Nanobody designs against an unannotated Actinomycetes protein

The target is an unannotated protein from an Actinomycetes bacterium, possibly a single domain of it: MRMGFAKGEIVLEMGLGADCDAALRDEIMKVTGTKFLEGSTNEVIDAVLFWFREDDGDLVDELMDAMAFLSETGAIWVLTPKVGREGHVEPSDIQDAAPLCGLNQTSTIAVAADWTATRLVARKAGKR

The starting nanobody, numbered sequentially along its chain, is: QVQLVETGGGLVQAGGSLRLSCAASGNTSNIYVMGWYRQAPGKQRELVAAITSRGRSAYADSVQGRFTISRDNAKNAVYLQMNSLTPEDTAVYFCNAIILYNGNPKDYYEYWGQGTQVTVSS

Here is the predicted structure of the unmutated complex.
């Protein structure tokens, strides 16, 4: 798996729906050995798996929410439908949203037949 | 510039319930996360529960299923409903808020209340 998941990682899943790729979900859980969290959590989150389509709402608001309990070294994987598919998200929408949330885009990969994954990581936070 | 005031602490029998409230006042326009921490004598302060402005919550393992955090954004208040209390829940409970400087997640302030005592007798 090119997404870099490791055994024991705690993954929060956001935006799960019938259009999500079941094989990809199974592959990630096989690697981590953990079930995805879908709501409240009892620990700091190592990664977020975020299925996002054009009409799902405000990407900036969702990313800010996803970050709230994410570890300082954690990543958000935004999974968006590929060009030509229902719910396609322009790469520029992710590129524009990430800096507003204090996130840097580090990679983009095709992860399934219908989905592209974009990796976002937190920039250094400054406590005042 | 922000004050957090806790209420609702007290003495309760094991198996009982308490509801803590925390109200934020002052410059509250950019509150990002609010929550509750607790500290028992001789122990480190630990997270109990936290909640985002969109309602996503987090809980310590020891309180999952017994405690519920909620938030009233119009009142800038956060609440902790504590059910099925045990003597191990005895601690000073502190309200906490993370507030972003100019809405920027790279720059934030952290504020703490003075704490409220919760004592659970057996």
């Amino acid at each position: 798996m090119r997404m870099g998941f490791a055994k024991g990682e705690i993954v929060l899943e956001m935006g799960l729906g019938a259009d999500c790729d079941a094989a990809l979900r199974d592959e990630i859980m096989k690697v981590t050995g953990t079930k995805f969290l879908e709501g409240s959590t009892n620990e700091v989150i190592d990664a977020v798996l975020f299925w996002f389509r054009e009409d799902d709402g405000d990407l900036v608001d969702e990313l800010m929410d996803a970050m709230a309990f994410l570890s300082e070294t954690g990543a958000i994987w935004v999974l968006t439908p590929k060009v030509g598919r229902e719910g396609h998200v322009e790469p520029s929408d992710i590129q524009d949203a990430a800096p507003l949330c204090g996130l840097n885009q580090t990679s983009t990969i095709a992860v399934a037949a219908d989905w592209t994954a974009t990796r976002l990581v937190a920039r250094k936070a400054g406590k005042r | 510039q922000v004050q957090l005031v806790e209420t609702g602490g007290g003495l309760v029998q094991a198996g009982g319930s308490l509801r803590l409230s925390c109200a934020a006042s002052g410059n509250t326009s950019n509150i990002y996360v609010m929550g509750w921490y607790r500290q028992a004598p001789g122990k480190q302060r630990e997270l109990v529960a936290a909640i985002t402005s969109r309602g996503r919550s987090a809980y310590a393992d020891s309180v999952q299923g017994r405690f519920t955090i909620s938030r009233d954004n119009a009142k800038n208040a956060v609440y902790l409903q504590m059910n099925s209390l045990t003597p191990e829940d005895t601690a000073v409970y502190f309200c906490n808020a993370i507030i972003l400087y100019n809405g920027n997640p790279k720059d934030y302030y952290e504020y703490w209340g003075q704490g409220t005592q919760v004592t659970v007798s057996s």

All structures and outcomes here are computed predictions, not measurements.

The first design makes the CDR3 changes L100Q and D107V, and predicted affinity is lower. In the starting template, binder Leu100 only grazes target Met64, and binder Asp107 lightly touches target Gly126 and Arg128. The variant cannot be placed reliably, and such faint contacts do little to explain why.

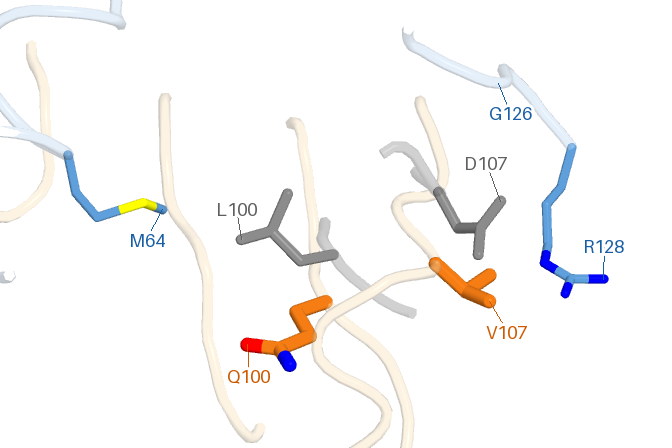
L100Q and D107V are overlaid on the template's pose near target Met64, Gly126 and Arg128, with old side chains gray, new ones orange and target residues blue. Each close-up shows one of several predicted models, with close polar atoms joined by dashes; the description keeps to bonds found in a majority of the models.

Y108D, also in CDR3, is predicted to weaken binding. Binder Tyr108 rests against target Gly126 and Lys127 and forms a backbone hydrogen bond with Arg128. Aspartate might seem suited to these basic neighbors, but the pose becomes uncertain, suggesting that charge cannot replace the ring's broad surface.

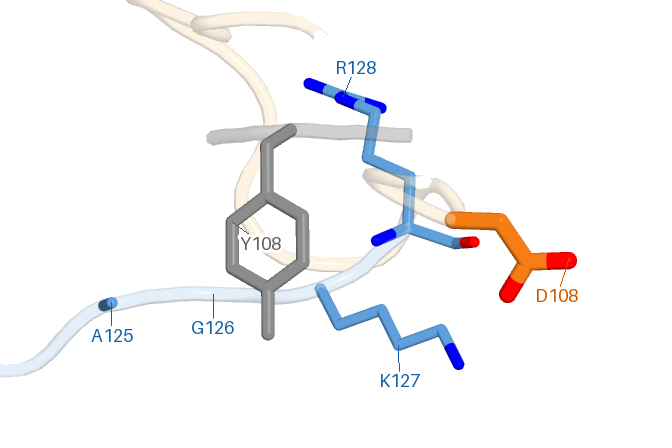
Y108D is overlaid on the template's pose beside target Gly126, Lys127 and Arg128.

For Y109P, the predicted effect is negative. Binder Tyr109 lies against target Arg128, whereas the proline variant has no dependable placement. Proline restricts the backbone and may distort the neighboring stretch of CDR3.

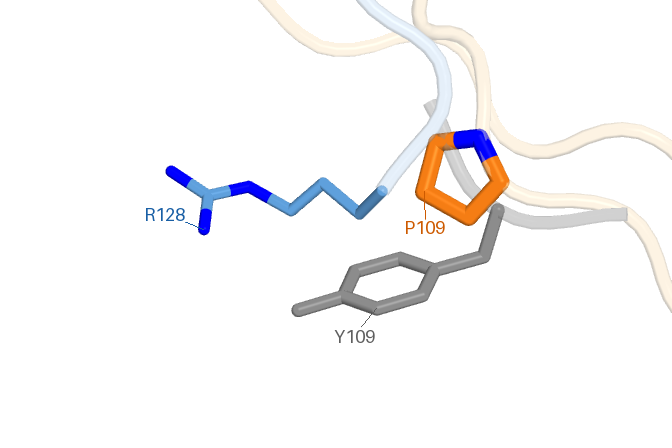
Y109P is overlaid on the template's pose next to target Arg128.

The CDR2 pair A50E and S57M lowers predicted affinity. Binder Ala50 touches target Phe69, and binder Ser57 pairs its backbone with target Thr41. The complex is no longer well defined. A charge against the phenyl ring is a plausible cause, though the methionine could also contribute.

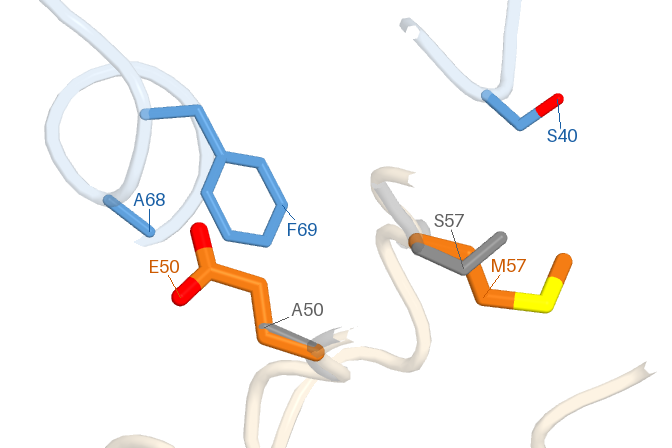
A50E and S57M are overlaid on the template's pose near target Ser40, Ala68 and Phe69.

Together, R56E and Y108E are predicted to weaken binding. In CDR2, binder Arg56 leans on target Leu12 and forms a salt bridge with target Asp65, which glutamate would probably repel. The ring at binder position 108 goes too, and no clear binding mode emerges.

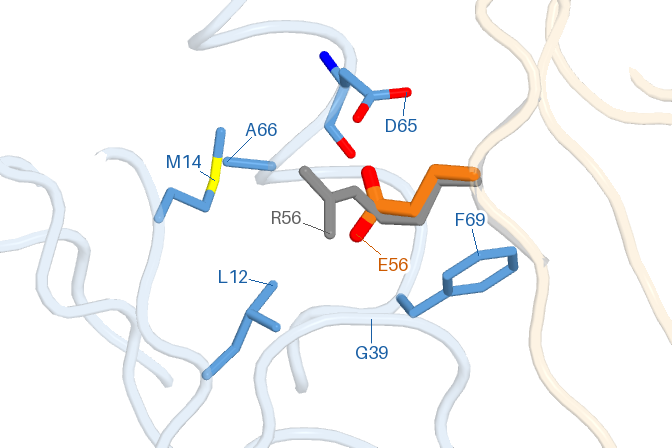
R56E is overlaid on the template's pose near target Leu12, Asp65 and Phe69.

Predicted affinity also falls with R56Y and L100M. Tyrosine cannot reproduce the salt bridge from binder Arg56 to target Asp65, while the replaced leucine had little contact to lose. That makes the arginine the likelier cause, but the variant's pose is too uncertain to tell. The starting sequence remains the template.

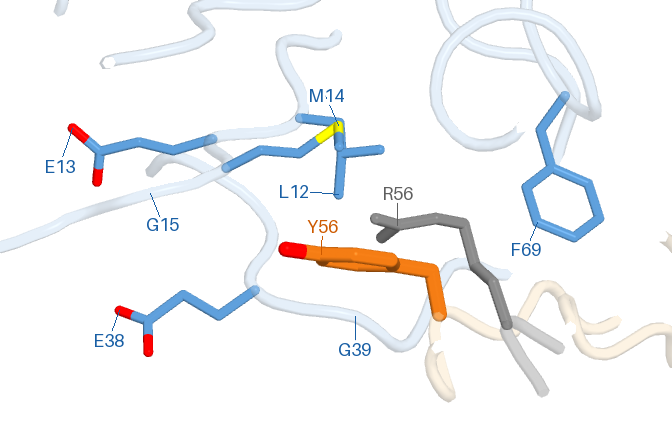
R56Y is shown with target residues including Leu12, Gly39 and Phe69.

A58N, in CDR2, has a positive predicted effect and becomes the template. Like the alanine, binder Asn58 sits against target Phe69, but it adds a hydrogen bond to the backbone of target Thr41. A short amide seems well suited to reaching this loop while staying beside the ring.

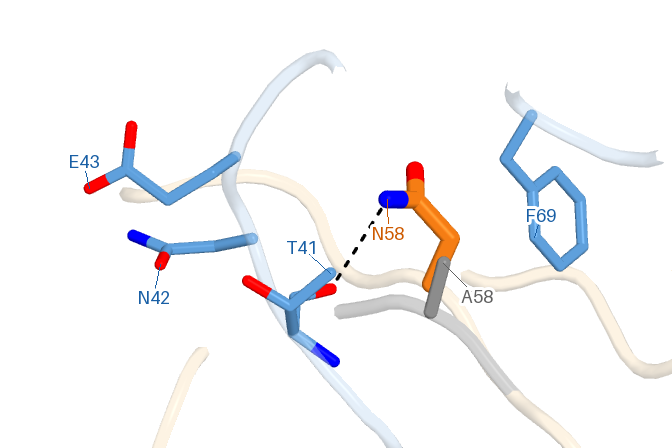
A58N is shown with target Thr41, Asn42, Glu43 and Phe69.

With S57A, predicted affinity is higher, and the change is kept. Binder residue 57 makes the same backbone hydrogen bonds to target Ser40 and Thr41 before and after. The hydroxyl appears dispensable, although the contacts do not explain the gain.

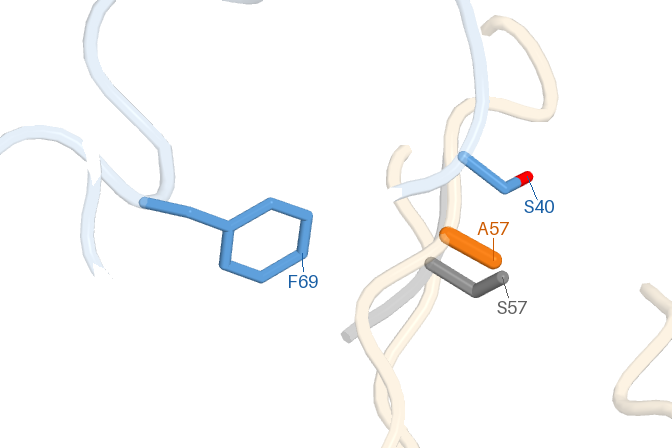
S57A is shown beside target Ser40 and Phe69.

T52Y is predicted to weaken binding greatly. Binder Thr52, in CDR2, hydrogen-bonds to target Asp65 and fits against both Asp65 and Phe69. With tyrosine there is no credible pose, probably because the space accommodates only a small side chain.

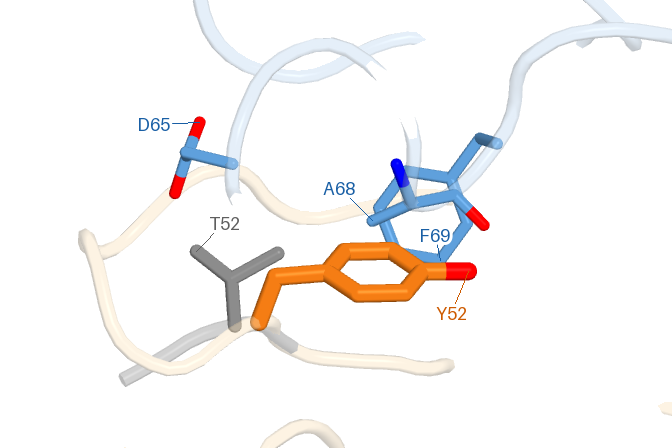
T52Y is overlaid on the template's pose among target Asp65, Ala68 and Phe69.

The next design combines V33I and K106S, and its higher predicted affinity makes it the template. In CDR1, binder Ile33 keeps valine's contact with target Phe69 and may fill the space better. In CDR3, binder Ser106 gives up lysine's contact with target Arg123 but retains the backbone bond to Gly126. Removing a positive charge beside arginine could help, but neither change is tested alone.

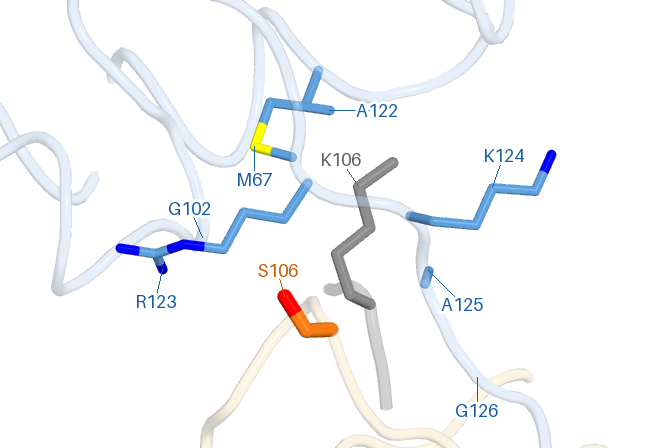
K106S is shown with target residues including Arg123, Lys124 and Gly126.

R56Q with S106P has a strongly negative predicted effect. In the template, binder Arg56 touches target Leu12 and Gly39, bonds to the backbone of Asp65 and Ala68, and pairs with Asp65's charge. Glutamine is shorter and neutral, while proline lacks the backbone NH that binder Ser106 may use to bond with target Gly126. Either could explain why the variant finds no settled position.

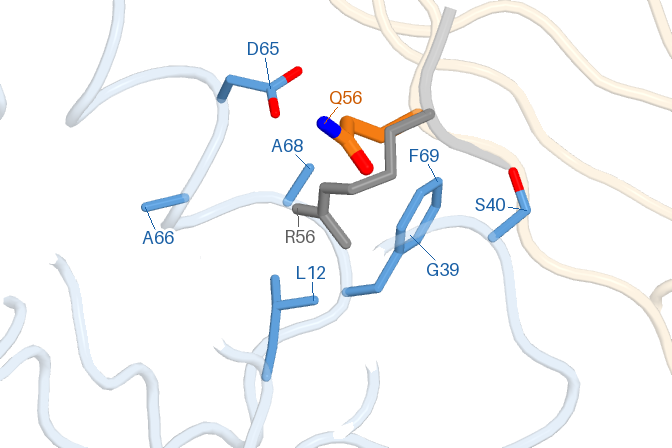
R56Q is overlaid on the template's pose near target Leu12, Gly39, Asp65 and Ala68.

Predicted affinity drops sharply with Y32F and Y101M. In CDR1, binder Phe32 still touches target Met64 but lacks tyrosine's hydrogen bonds to the backbone of Met64 and Ala68. In CDR3, binder Met101 loses tyrosine's contact with target Arg128. The salt bridge from binder Asp107 to Arg128 also disappears, as does packing by binder Tyr108 and Glu110, suggesting a wider loosening of CDR3.

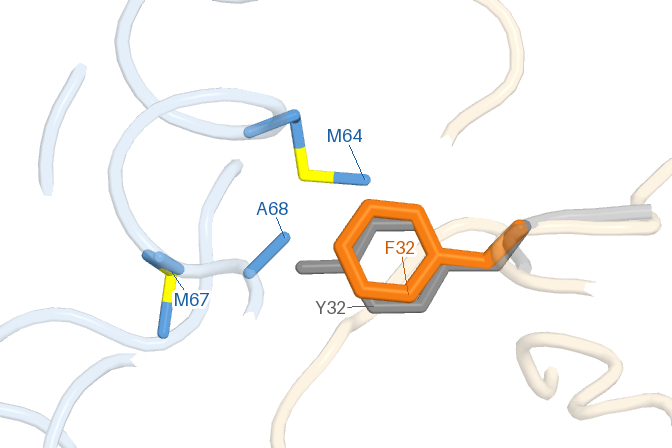
Y32F is shown with target Met64, Met67 and Ala68.

The reversal N58A is predicted to weaken binding, so the template keeps asparagine. Alanine preserves the contact with target Phe69 but loses the hydrogen bonds to the backbone of target Thr41 and Glu43. This supports the inference that those bonds are what asparagine contributes.

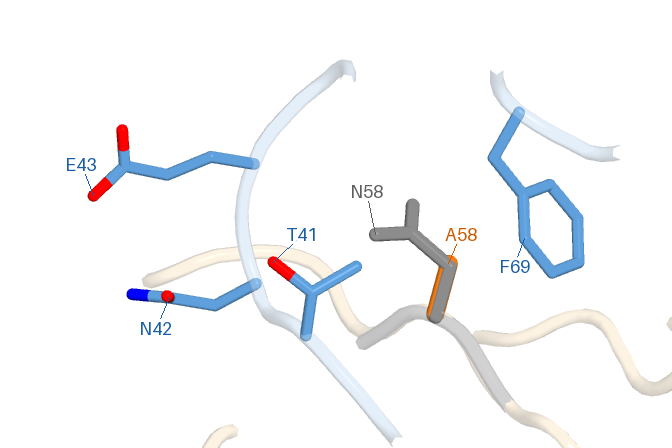
N58A is shown with target Thr41, Asn42, Glu43 and Phe69.

A design carrying S53K, I99V, P105M and Y109E raises predicted affinity and becomes the template. Binder positions 53 and 99 make no lasting target contact before or after, and binder Glu109 only brushes target Arg128, where tyrosine lay against it. Binder Met105 keeps proline's contact with target Met67, drops those with Met64 and Cys101, and gains a backbone bond to Gly126. Binder Asn104 now meets target Cys101 and Gly102. Removing proline may let CDR3 settle differently, but no single change can be credited.

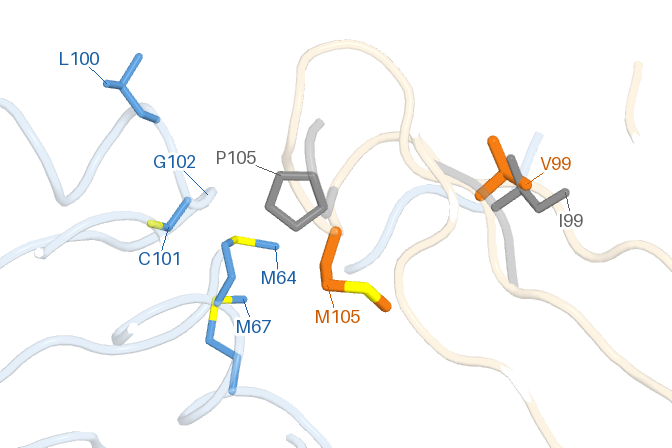
P105M and I99V are shown with target Met64, Met67, Leu100, Cys101 and Gly102.

For R56M and E110D, the predicted effect is negative. Binder Met56 touches target Leu12, Asp65 and Phe69 but loses arginine's hydrogen bonds and salt bridge. Binder Arg54 picks up a bridge to Asp65, apparently without compensating, and binder Thr52 stops packing there. In CDR3, binder Asp110 keeps the bridge to target Lys127 but lacks the longer glutamate's packing.

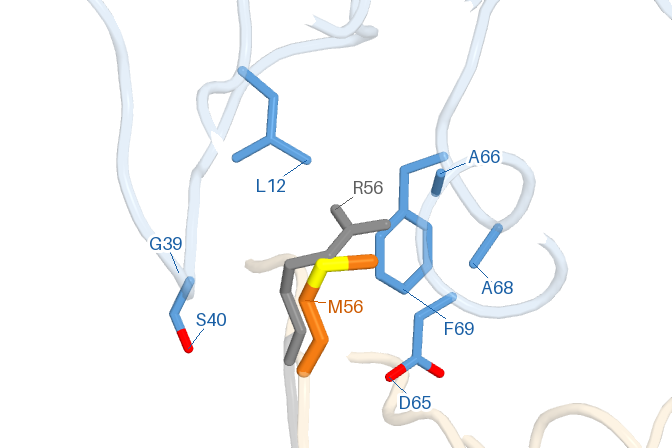
R56M is shown with target residues including Leu12, Asp65, Ala68 and Phe69.

The combination I51Y, N58M, Y59L and G103V gives much lower predicted affinity and no trustworthy pose. Methionine cannot supply binder Asn58's side-chain hydrogen bonds, and replacing binder Tyr59 may disturb its backbone pairing with target Thr41. Binder Ile51 only skims target Phe69, as binder Gly103 does target Met64 and Leu100, but added bulk could reshape either loop. The causes cannot be separated.

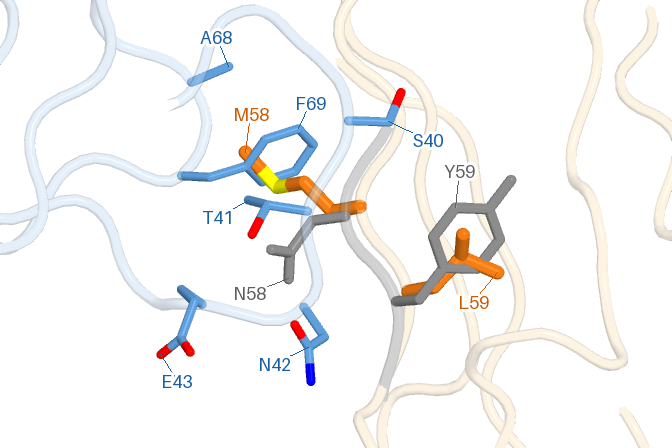
N58M and Y59L are overlaid on the template's pose near target Thr41, Glu43 and Phe69.

T52S with N104S is predicted to strengthen binding, and both are kept. Binder Ser52 retains the hydrogen bond to target Asp65 without threonine's packing on Asp65 and Phe69. Binder Ser104 still touches target Cys101 but no longer Gly102, and binder Asp107 stops packing against target Arg128. Since contacts are lost rather than gained, they do not account for the improvement.

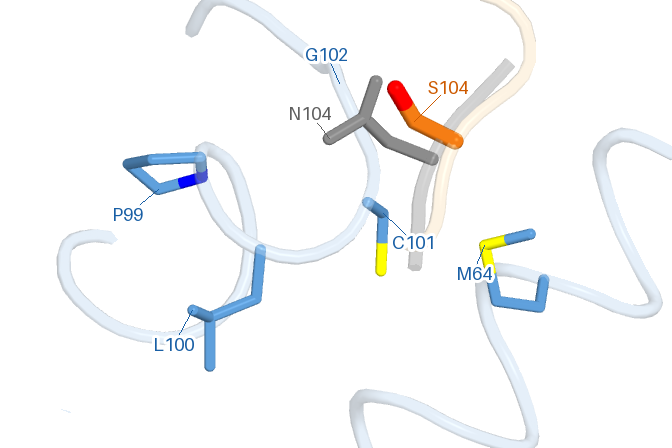
N104S is shown with target residues including Leu100, Cys101 and Gly102.

This design is the best overall, with a confidently modelled interface and much higher predicted affinity than the start. It carries V33I, T52S, S53K, S57A, A58N, I99V, N104S, P105M, K106S and Y109E, giving the sequence: QVQLVETGGGLVQAGGSLRLSCAASGNTSNIYIMGWYRQAPGKQRELVAAISKRGRANYADSVQGRFTISRDNAKNAVYLQMNSLTPEDTAVYFCNAIVLYNGSMSDYEEYWGQGTQVTVSS

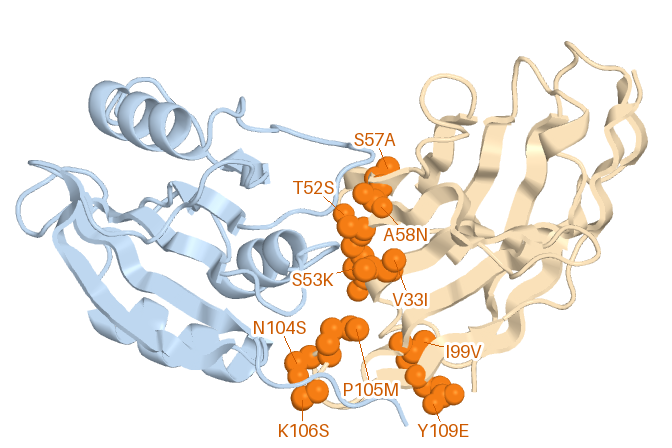
The whole final complex has the target in pale blue, the binder in pale orange and side chains that differ from the start as orange spheres.

Around the target's Met64, Asp65, Ala68 and Phe69, the predictions favor close packing combined with polar anchors. Binder Tyr32 offers a hydroxyl to the target backbone, Ile33 and Ala50 cover Phe69, and position 52 suits a small hydroxyl side chain facing Asp65. Binder Arg54 and Arg56 meet the acidic target residues Glu62 and Asp65. Every design replacing Arg56 has lower predicted affinity, although each also carries another change.

Along the target loop from Ser40 to Glu43, the predictions favor backbone pairing through binder positions 57 and 59, with alanine at 57 and asparagine at 58, the two gains shown by single changes. At the target's Gly126 to Arg128, they favor backbone bonds from binder positions 105, 106 and 108, tyrosines at 101 and 108, and the salt bridges of Asp107 and Glu110.

The clearest things to avoid are a bulky ring at binder position 52, alanine at 58, aspartate at 108 and proline at 109. Glutamate at 50, proline at 106 and the loss of Tyr32 or Tyr101 are also suspect, but appear only in combinations.